Scientist: The target is a dienelactone hydrolase domain-containing protein from an unclassified Pseudonocardia.

Target sequence: MSDHGPGHHHAHGPANRGRVVHTTSAPLFVTGEDTAPEAVVVVHGEPGIDAGLEADIRTLAAGGRLVVVPYLYFRDGGPDYPQYDLAEAAFARLDPTDVDADVDGAVDHLTGRLGFDRSALRLAATGGGRPGAARAAHRLGLPDPLPLDRPHHADQTRTLR

Starting minibinder sequence: MKVPERNVEQVKANPELKEILKKEYPEFFEDGELTEESAKKQEGNSEKVMELITSIQKYVYGR

All structures and binding outcomes here are computed predictions, not experimental measurements.

How would Arg63→Ala, at the binder's C-terminus, change its predicted engagement with the target?

Colleague: It weakens predicted engagement. A long, positively charged side chain shrinks to a methyl group, but neither version can be placed reliably on the target, so contacts cannot explain the result. The starting design remains our reference, the best design so far.

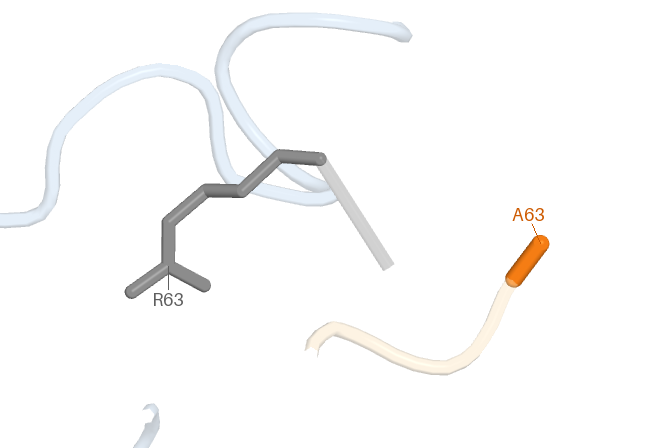
Arg63→Ala, with the old binder laid onto the new pose, the old side chain gray and the new one orange; target residues, blue in close-ups, are too distant to appear. Only one of the repeated predictions is pictured each time, with dashes for its possible hydrogen bonds; a bond that most other predictions lack is treated as absent in the text.

Scientist: Evaluate Asn7→His in helix 1: is the modelled binder better, worse or equivalent?

Colleague: A worse binder, by prediction. A small amide gives way to a bulkier imidazole ring. With no dependable binding arrangement before or after, the cause is unclear, and Asn7 stays.

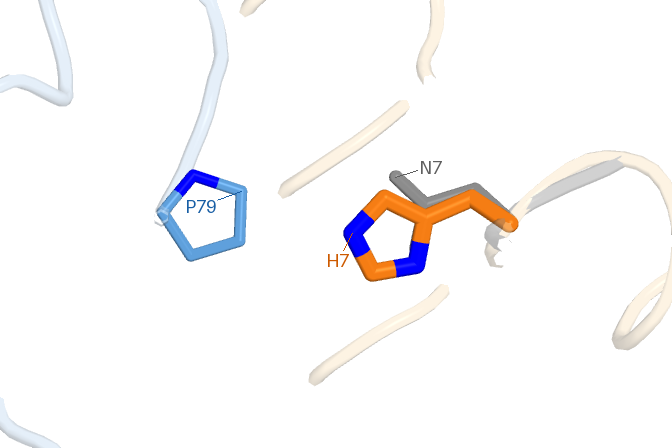
Asn7→His near target Pro79, with the old binder laid onto the new pose.

Scientist: Is Met1→Ile/Gln57→Glu expected to weaken or strengthen the binder's grip?

Colleague: Neither; the predicted grip is essentially unchanged. This candidate puts a branched side chain at the N-terminus and a negative charge in helix 4. Its placement remains uncertain, and neither substitution is kept.

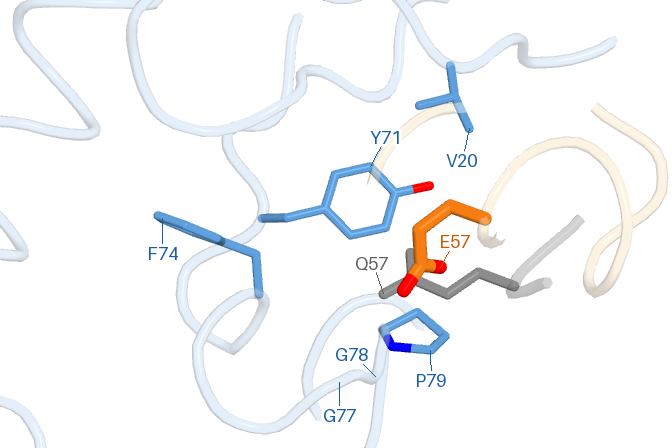
Gln57→Glu with target Val20, Tyr71, Phe74 and Gly77 to Pro79.

Scientist: Does the binder bind better in the predictions with Lys58→Phe, in helix 4?

Colleague: Yes, predicted binding is better. The binder now takes a credible position, with Phe58 resting against target Arg19 and Val20. An aromatic ring plausibly suits the valine and the arginine's hydrocarbon stem, whereas lysine would bring like charges together. This candidate becomes the reference.

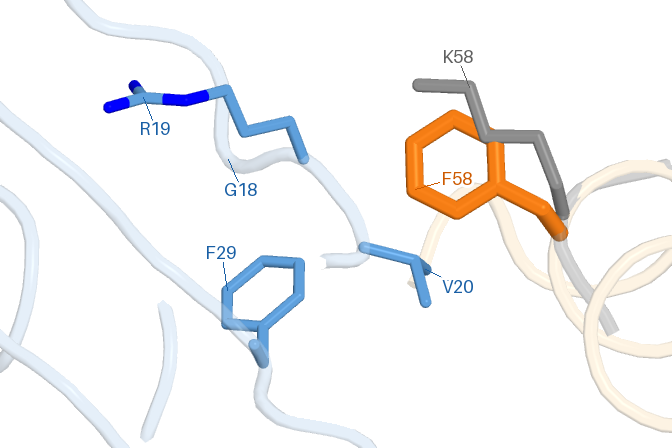
Lys58→Phe with target Gly18, Arg19, Val20 and Phe29.

Scientist: Is computed binding worse or better with Ile53→Leu, also in helix 4?

Colleague: Worse, as computed. Binder Ile53 only grazes target Phe74 and Gly77, yet with leucine the binding arrangement becomes uncertain. The two side chains are equal in size, which suggests that the position of the branch matters. Ile53 stays.

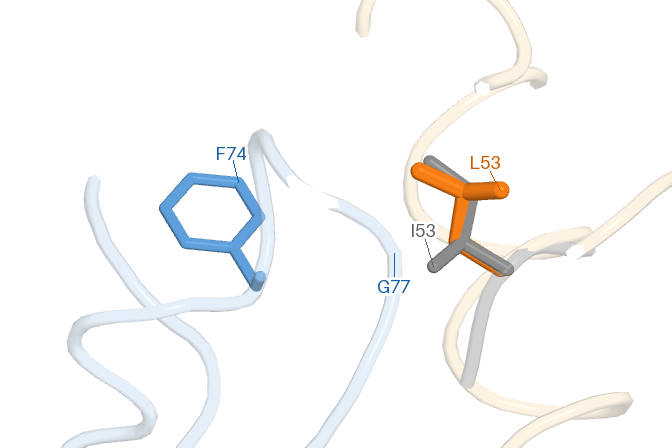
Ile53→Leu beside target Phe74 and Gly77.

Scientist: How would Arg6→Phe, in helix 1, change the modelled engagement?

Colleague: It greatly weakens modelled engagement. Binder Arg6 lies against target Gly77 and Tyr81, and hydrogen-bonds to Tyr81 and the backbone of Asp80. A phenyl ring cannot donate those bonds, which may be why this candidate has no trustworthy placement. The reference keeps Arg6.

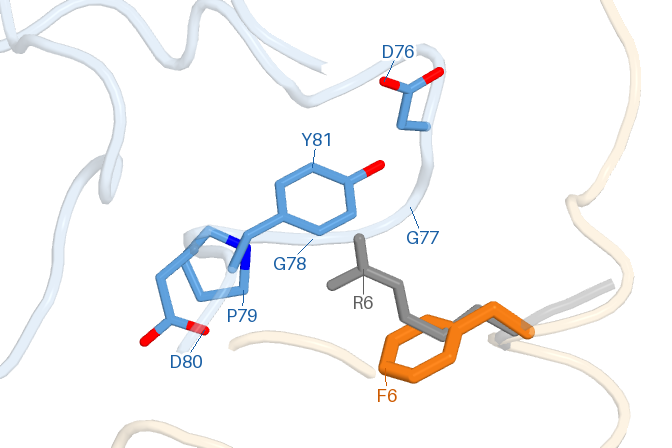
Arg6→Phe with target Asp76 to Tyr81, the variant laid onto the earlier design's pose.

Scientist: Evaluate Lys23→Glu/Met50→Lys: better, worse or equivalent in the predictions?

Colleague: A better binder, as predicted. Binder position 23, in helix 2, makes no lasting target contact with either side chain. In helix 4, Met50 sits against target Pro27 and Phe74; Lys50 preserves that packing and adds hydrogen bonds to the target backbone at Thr23, Thr24 and Ser25. Binder Phe58 also gains contact with target Phe29.

Lysine seems suited here because its hydrocarbon stem can stand in for methionine while its amino group reaches backbone carbonyls. Neither substitution appears alone, however, so the gain belongs to the pair, and both enter the reference.

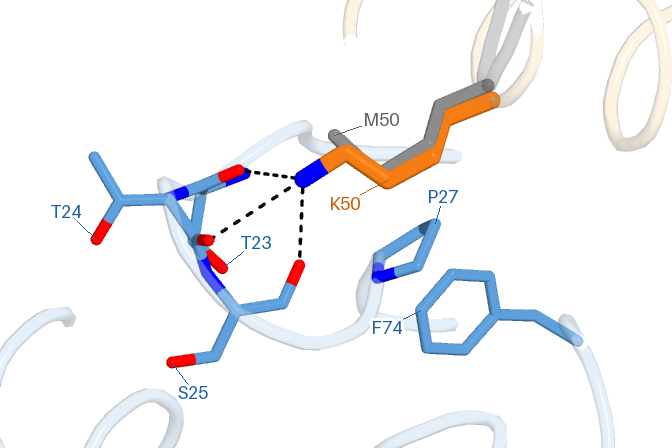
Met50→Lys with target Thr23, Thr24, Ser25, Pro27 and Phe74.

Scientist: Does Asn7→Ser/Gln10→Leu, in helix 1, weaken or strengthen the predicted grip?

Colleague: It strengthens the predicted grip greatly. Binder Asn7 leans on target Gly77 and hydrogen-bonds to its backbone, whereas the smaller Ser7 only brushes it. Gln10 has no steady partner on the target, and the nonpolar Leu10 just reaches that same glycine. Binder Gln57 also loses its contact with Gly77.

These contacts do not explain so large a gain. The pair might help helix 1 settle beside the target loop, but that is conjecture. Both substitutions carry forward into the new reference.

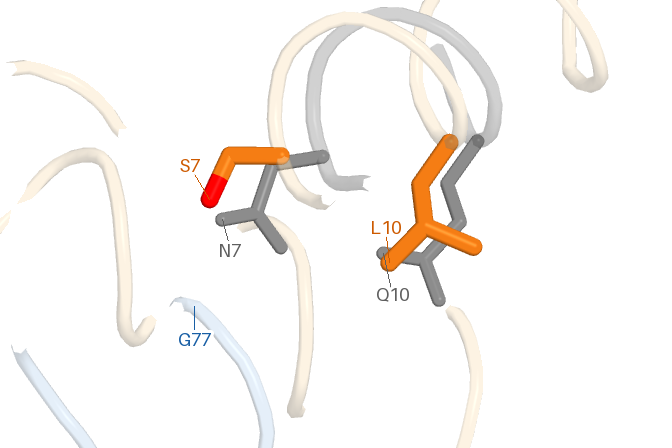
Asn7→Ser/Gln10→Leu beside target Gly77.

Scientist: Is modelled binding worse or better with Gln57→Tyr/Tyr61→Ile, in helix 4?

Colleague: Far worse, as modelled. Binder Gln57 fits against target Tyr71, Gly78 and Pro79, and binder Tyr61 also meets Pro79. The candidate has no reliable docking position. A ring at 57 may crowd the site, while isoleucine at 61 removes the kind of flat face that proline often favors. Either could be responsible, and neither is kept.

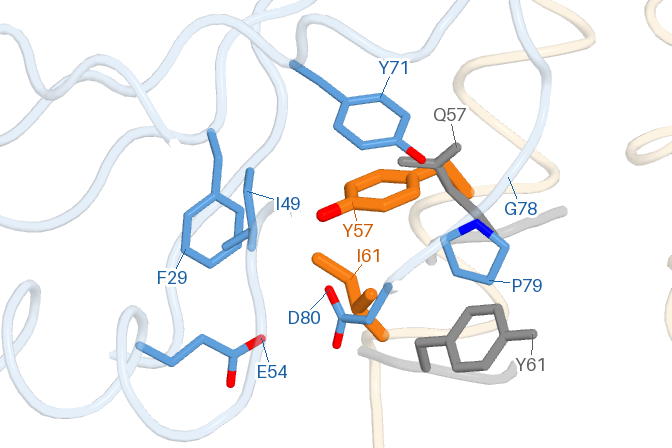
Gln57→Tyr/Tyr61→Ile with target residues including Tyr71, Gly78 and Pro79.

Scientist: How would Glu47→Phe, in helix 4, change the expected engagement?

Colleague: It sharply weakens expected engagement. Binder Glu47 makes only glancing contact with target Thr23, yet with phenylalanine the complex is no longer well defined. That contact explains little; the position may simply favor a charged, water-friendly side chain over a greasy ring. Glu47 stays.

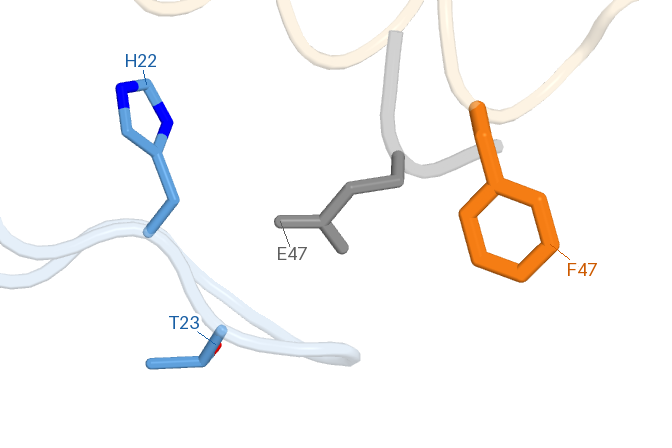
Glu47→Phe near target His22 and Thr23.

Scientist: Evaluate Pro4→Phe, in the N-terminal loop: a better, worse or equivalent predicted binder?

Colleague: A much worse predicted binder. Pro4 nestles against target Asp76 and Gly77, and the phenylalanine version finds no convincing fit. Proline's compact ring restricts the backbone, so it probably holds the binder's loop in a shape that matches this part of the target. The reference is unchanged.

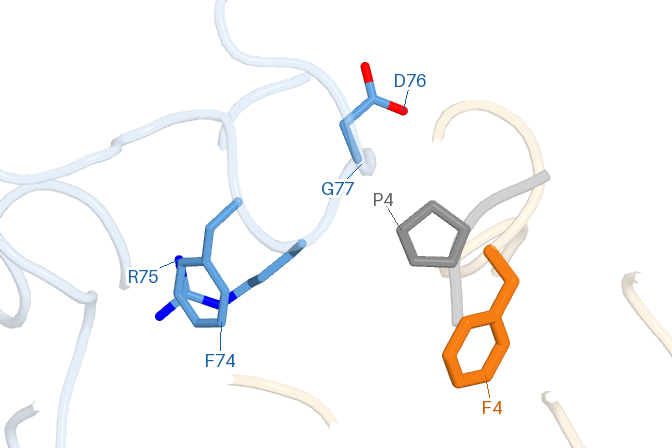
Pro4→Phe with target Phe74, Arg75, Asp76 and Gly77.

Scientist: Is the current reference predicted to bind better with Ile53→Leu?

Colleague: No, it is predicted to bind far worse. Binder Ile53 now sits directly against target Gly77, and leucine again leaves the placement unresolved. Glycine has no side chain, so the fit is against the target's backbone and may depend closely on shape. Leucine fares worse in both backgrounds, and Ile53 is retained.

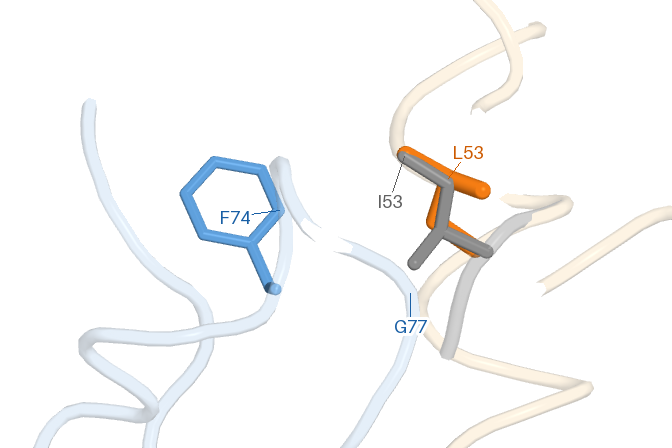
Ile53→Leu with target Phe74 and Gly77.

Scientist: Would Arg63→Phe weaken or strengthen the computed grip?

Colleague: It weakens the computed grip severely. In the reference, binder Arg63 lies along target Phe29, Ile49 and Asp50 and forms salt bridges with Glu54 and Asp80. It also hydrogen-bonds to the backbone of target Ile49, while its own backbone bonds to target Tyr71.

With phenylalanine, no dependable arrangement emerges. Alanine also fares worse, in the starting design, so the likely need is for a positive, hydrogen-bonding tip, which both replacements lack. Arg63 stays.

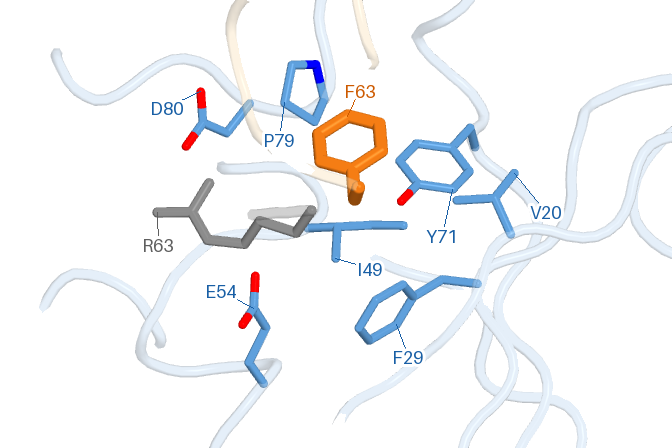
Arg63→Phe with target residues including Phe29, Ile49, Glu54, Tyr71 and Asp80.

Scientist: Is predicted binding worse or better with Lys50→Tyr/Glu51→Leu, in helix 4?

Colleague: Far worse, by prediction, although the binder still docks. Tyr50 keeps the packing with target Pro27 and Phe74 and the bonds to the backbone of Thr23 and Ser25. It gains contact with target His22 but loses the bond to Thr24. Leu51 touches His22, as Glu51 does. Elsewhere, binder Met1 loses contact with target Arg75, and binder Ile53 with target Gly77.

The bulkier ring may nudge the binder out of position, or the lost charges may matter. The two substitutions cannot be judged separately, and both are dropped.

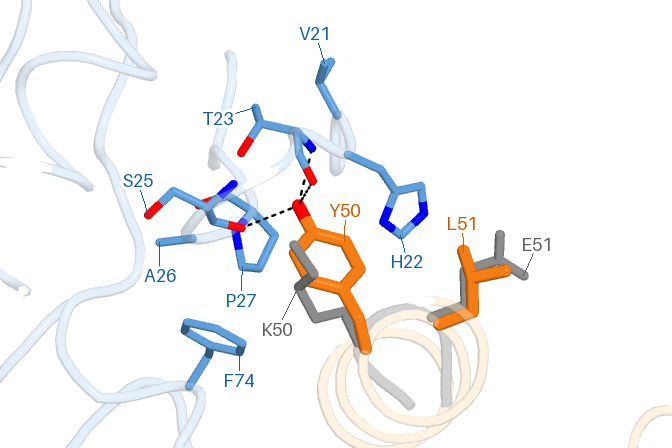
Lys50→Tyr/Glu51→Leu with target residues including His22, Thr23, Ser25, Pro27 and Phe74.

Scientist: How would Ile53→Glu change engagement in the predictions?

Colleague: It greatly weakens predicted engagement. In place of Ile53 resting on target Gly77, there is no clear binding arrangement. Burying a charge without a partner is probably costly. Since nonpolar leucine also loses, the position seems to need isoleucine's shape as well, and the reference keeps it.

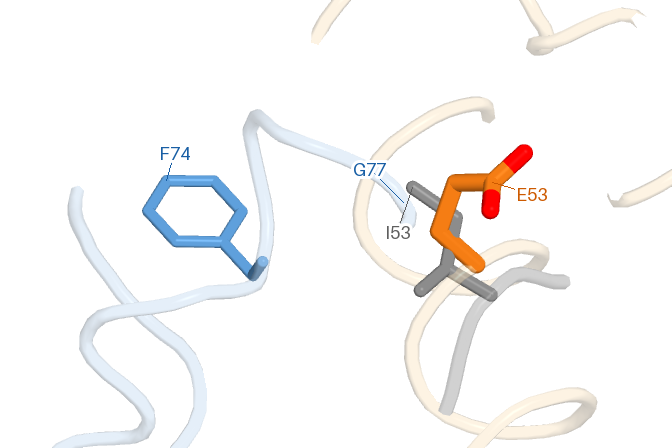
Ile53→Glu beside target Phe74 and Gly77.

Scientist: Evaluate Gly62→Ala, in the C-terminal loop: better, worse or equivalent as modelled?

Colleague: A far worse binder, as modelled. Gly62 only skims target Phe29 and Glu54, yet an added methyl group leaves the binder's position in doubt. Those light contacts hardly account for it. Glycine allows backbone turns that alanine disfavors, and may help direct binder Arg63 into its site. Gly62 stays.

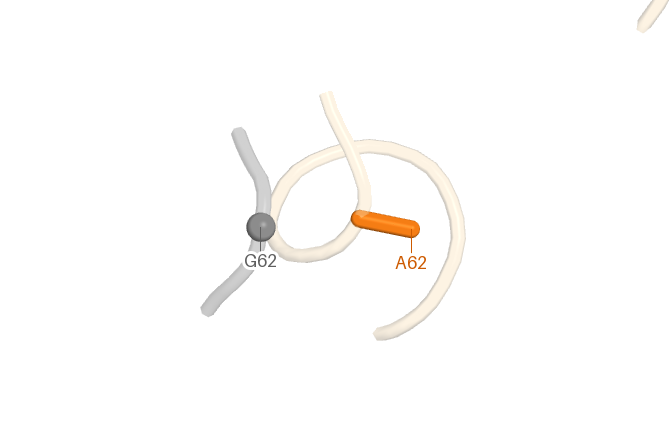
Gly62→Ala, with no target residue close enough to be drawn.

Scientist: Does Met1→Ile/Tyr61→Trp weaken or strengthen the expected grip?

Colleague: It weakens the expected grip by a wide margin. Binder Met1 lies against target Phe74 and Arg75, and binder Tyr61 against target Pro79; the candidate cannot be placed with confidence. Isoleucine may lack methionine's flexible reach, or tryptophan may be too large. Met1→Ile also appears in the earlier neutral pair, but that design has no defined interface, so it cannot settle the question. Neither substitution is kept.

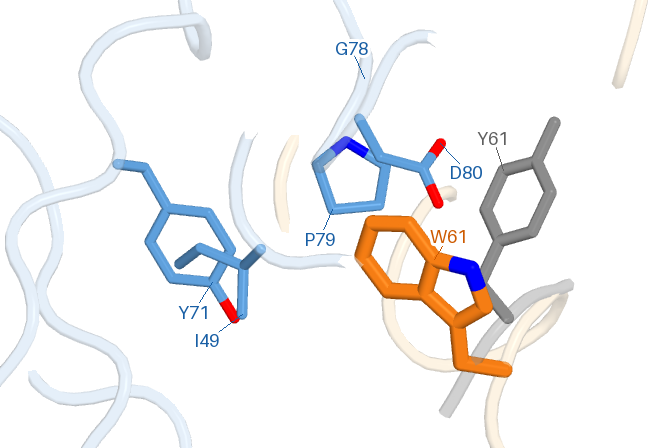
Tyr61→Trp with target Ile49, Tyr71 and Gly78 to Asp80, the variant laid onto the earlier design's pose.

Scientist: Which design comes out best overall?

Colleague: The one carrying Asn7→Ser/Gln10→Leu/Lys23→Glu/Met50→Lys/Lys58→Phe. It is predicted to bind far better than the start, with a confidently modelled interface.

Its sequence: MKVPERSVELVKANPELKEILKEEYPEFFEDGELTEESAKKQEGNSEKVKELITSIQFYVYGR

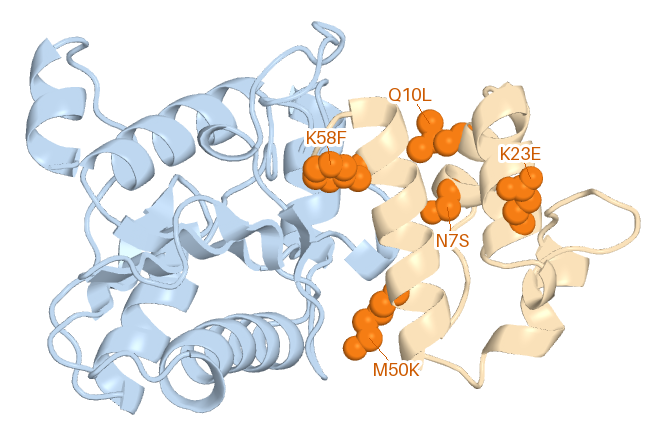
The whole final complex, with the target pale blue, the binder pale orange and the side chains that differ from the start as orange spheres.

Scientist: What does this target want from a binder?

Colleague: The predictions favor a helix 4 that combines close packing with bonds to the target's backbone. Binder position 58 suits an aromatic ring against target Gly18, Arg19, Val20 and Phe29; Phe58 is the only gain traced to a single substitution. Position 50 appears to suit a long, slender hydrogen-bond donor, and position 53 isoleucine. Binder Glu51 and Thr54 cover target His22, while binder Gln57 and Tyr61 meet target Pro79.

They also favor arginine near both ends of the binder. In the best design, Arg6 and Arg63 both form salt bridges with target Asp80, and Arg63 pairs with target Glu54 too. Binder Met1 and Pro4 line the target loop from Phe74 to Gly77, with binder Ser7 and Leu10 favored as a pair nearby.

The predictions argue against replacing either arginine with a nonpolar residue, disturbing binder Pro4 or Gly62, or reshaping Ile53. They also argue against adding aromatic bulk indiscriminately: phenylalanine is favored at binder position 58 but strongly disfavored at 4, 6, 47 and 63.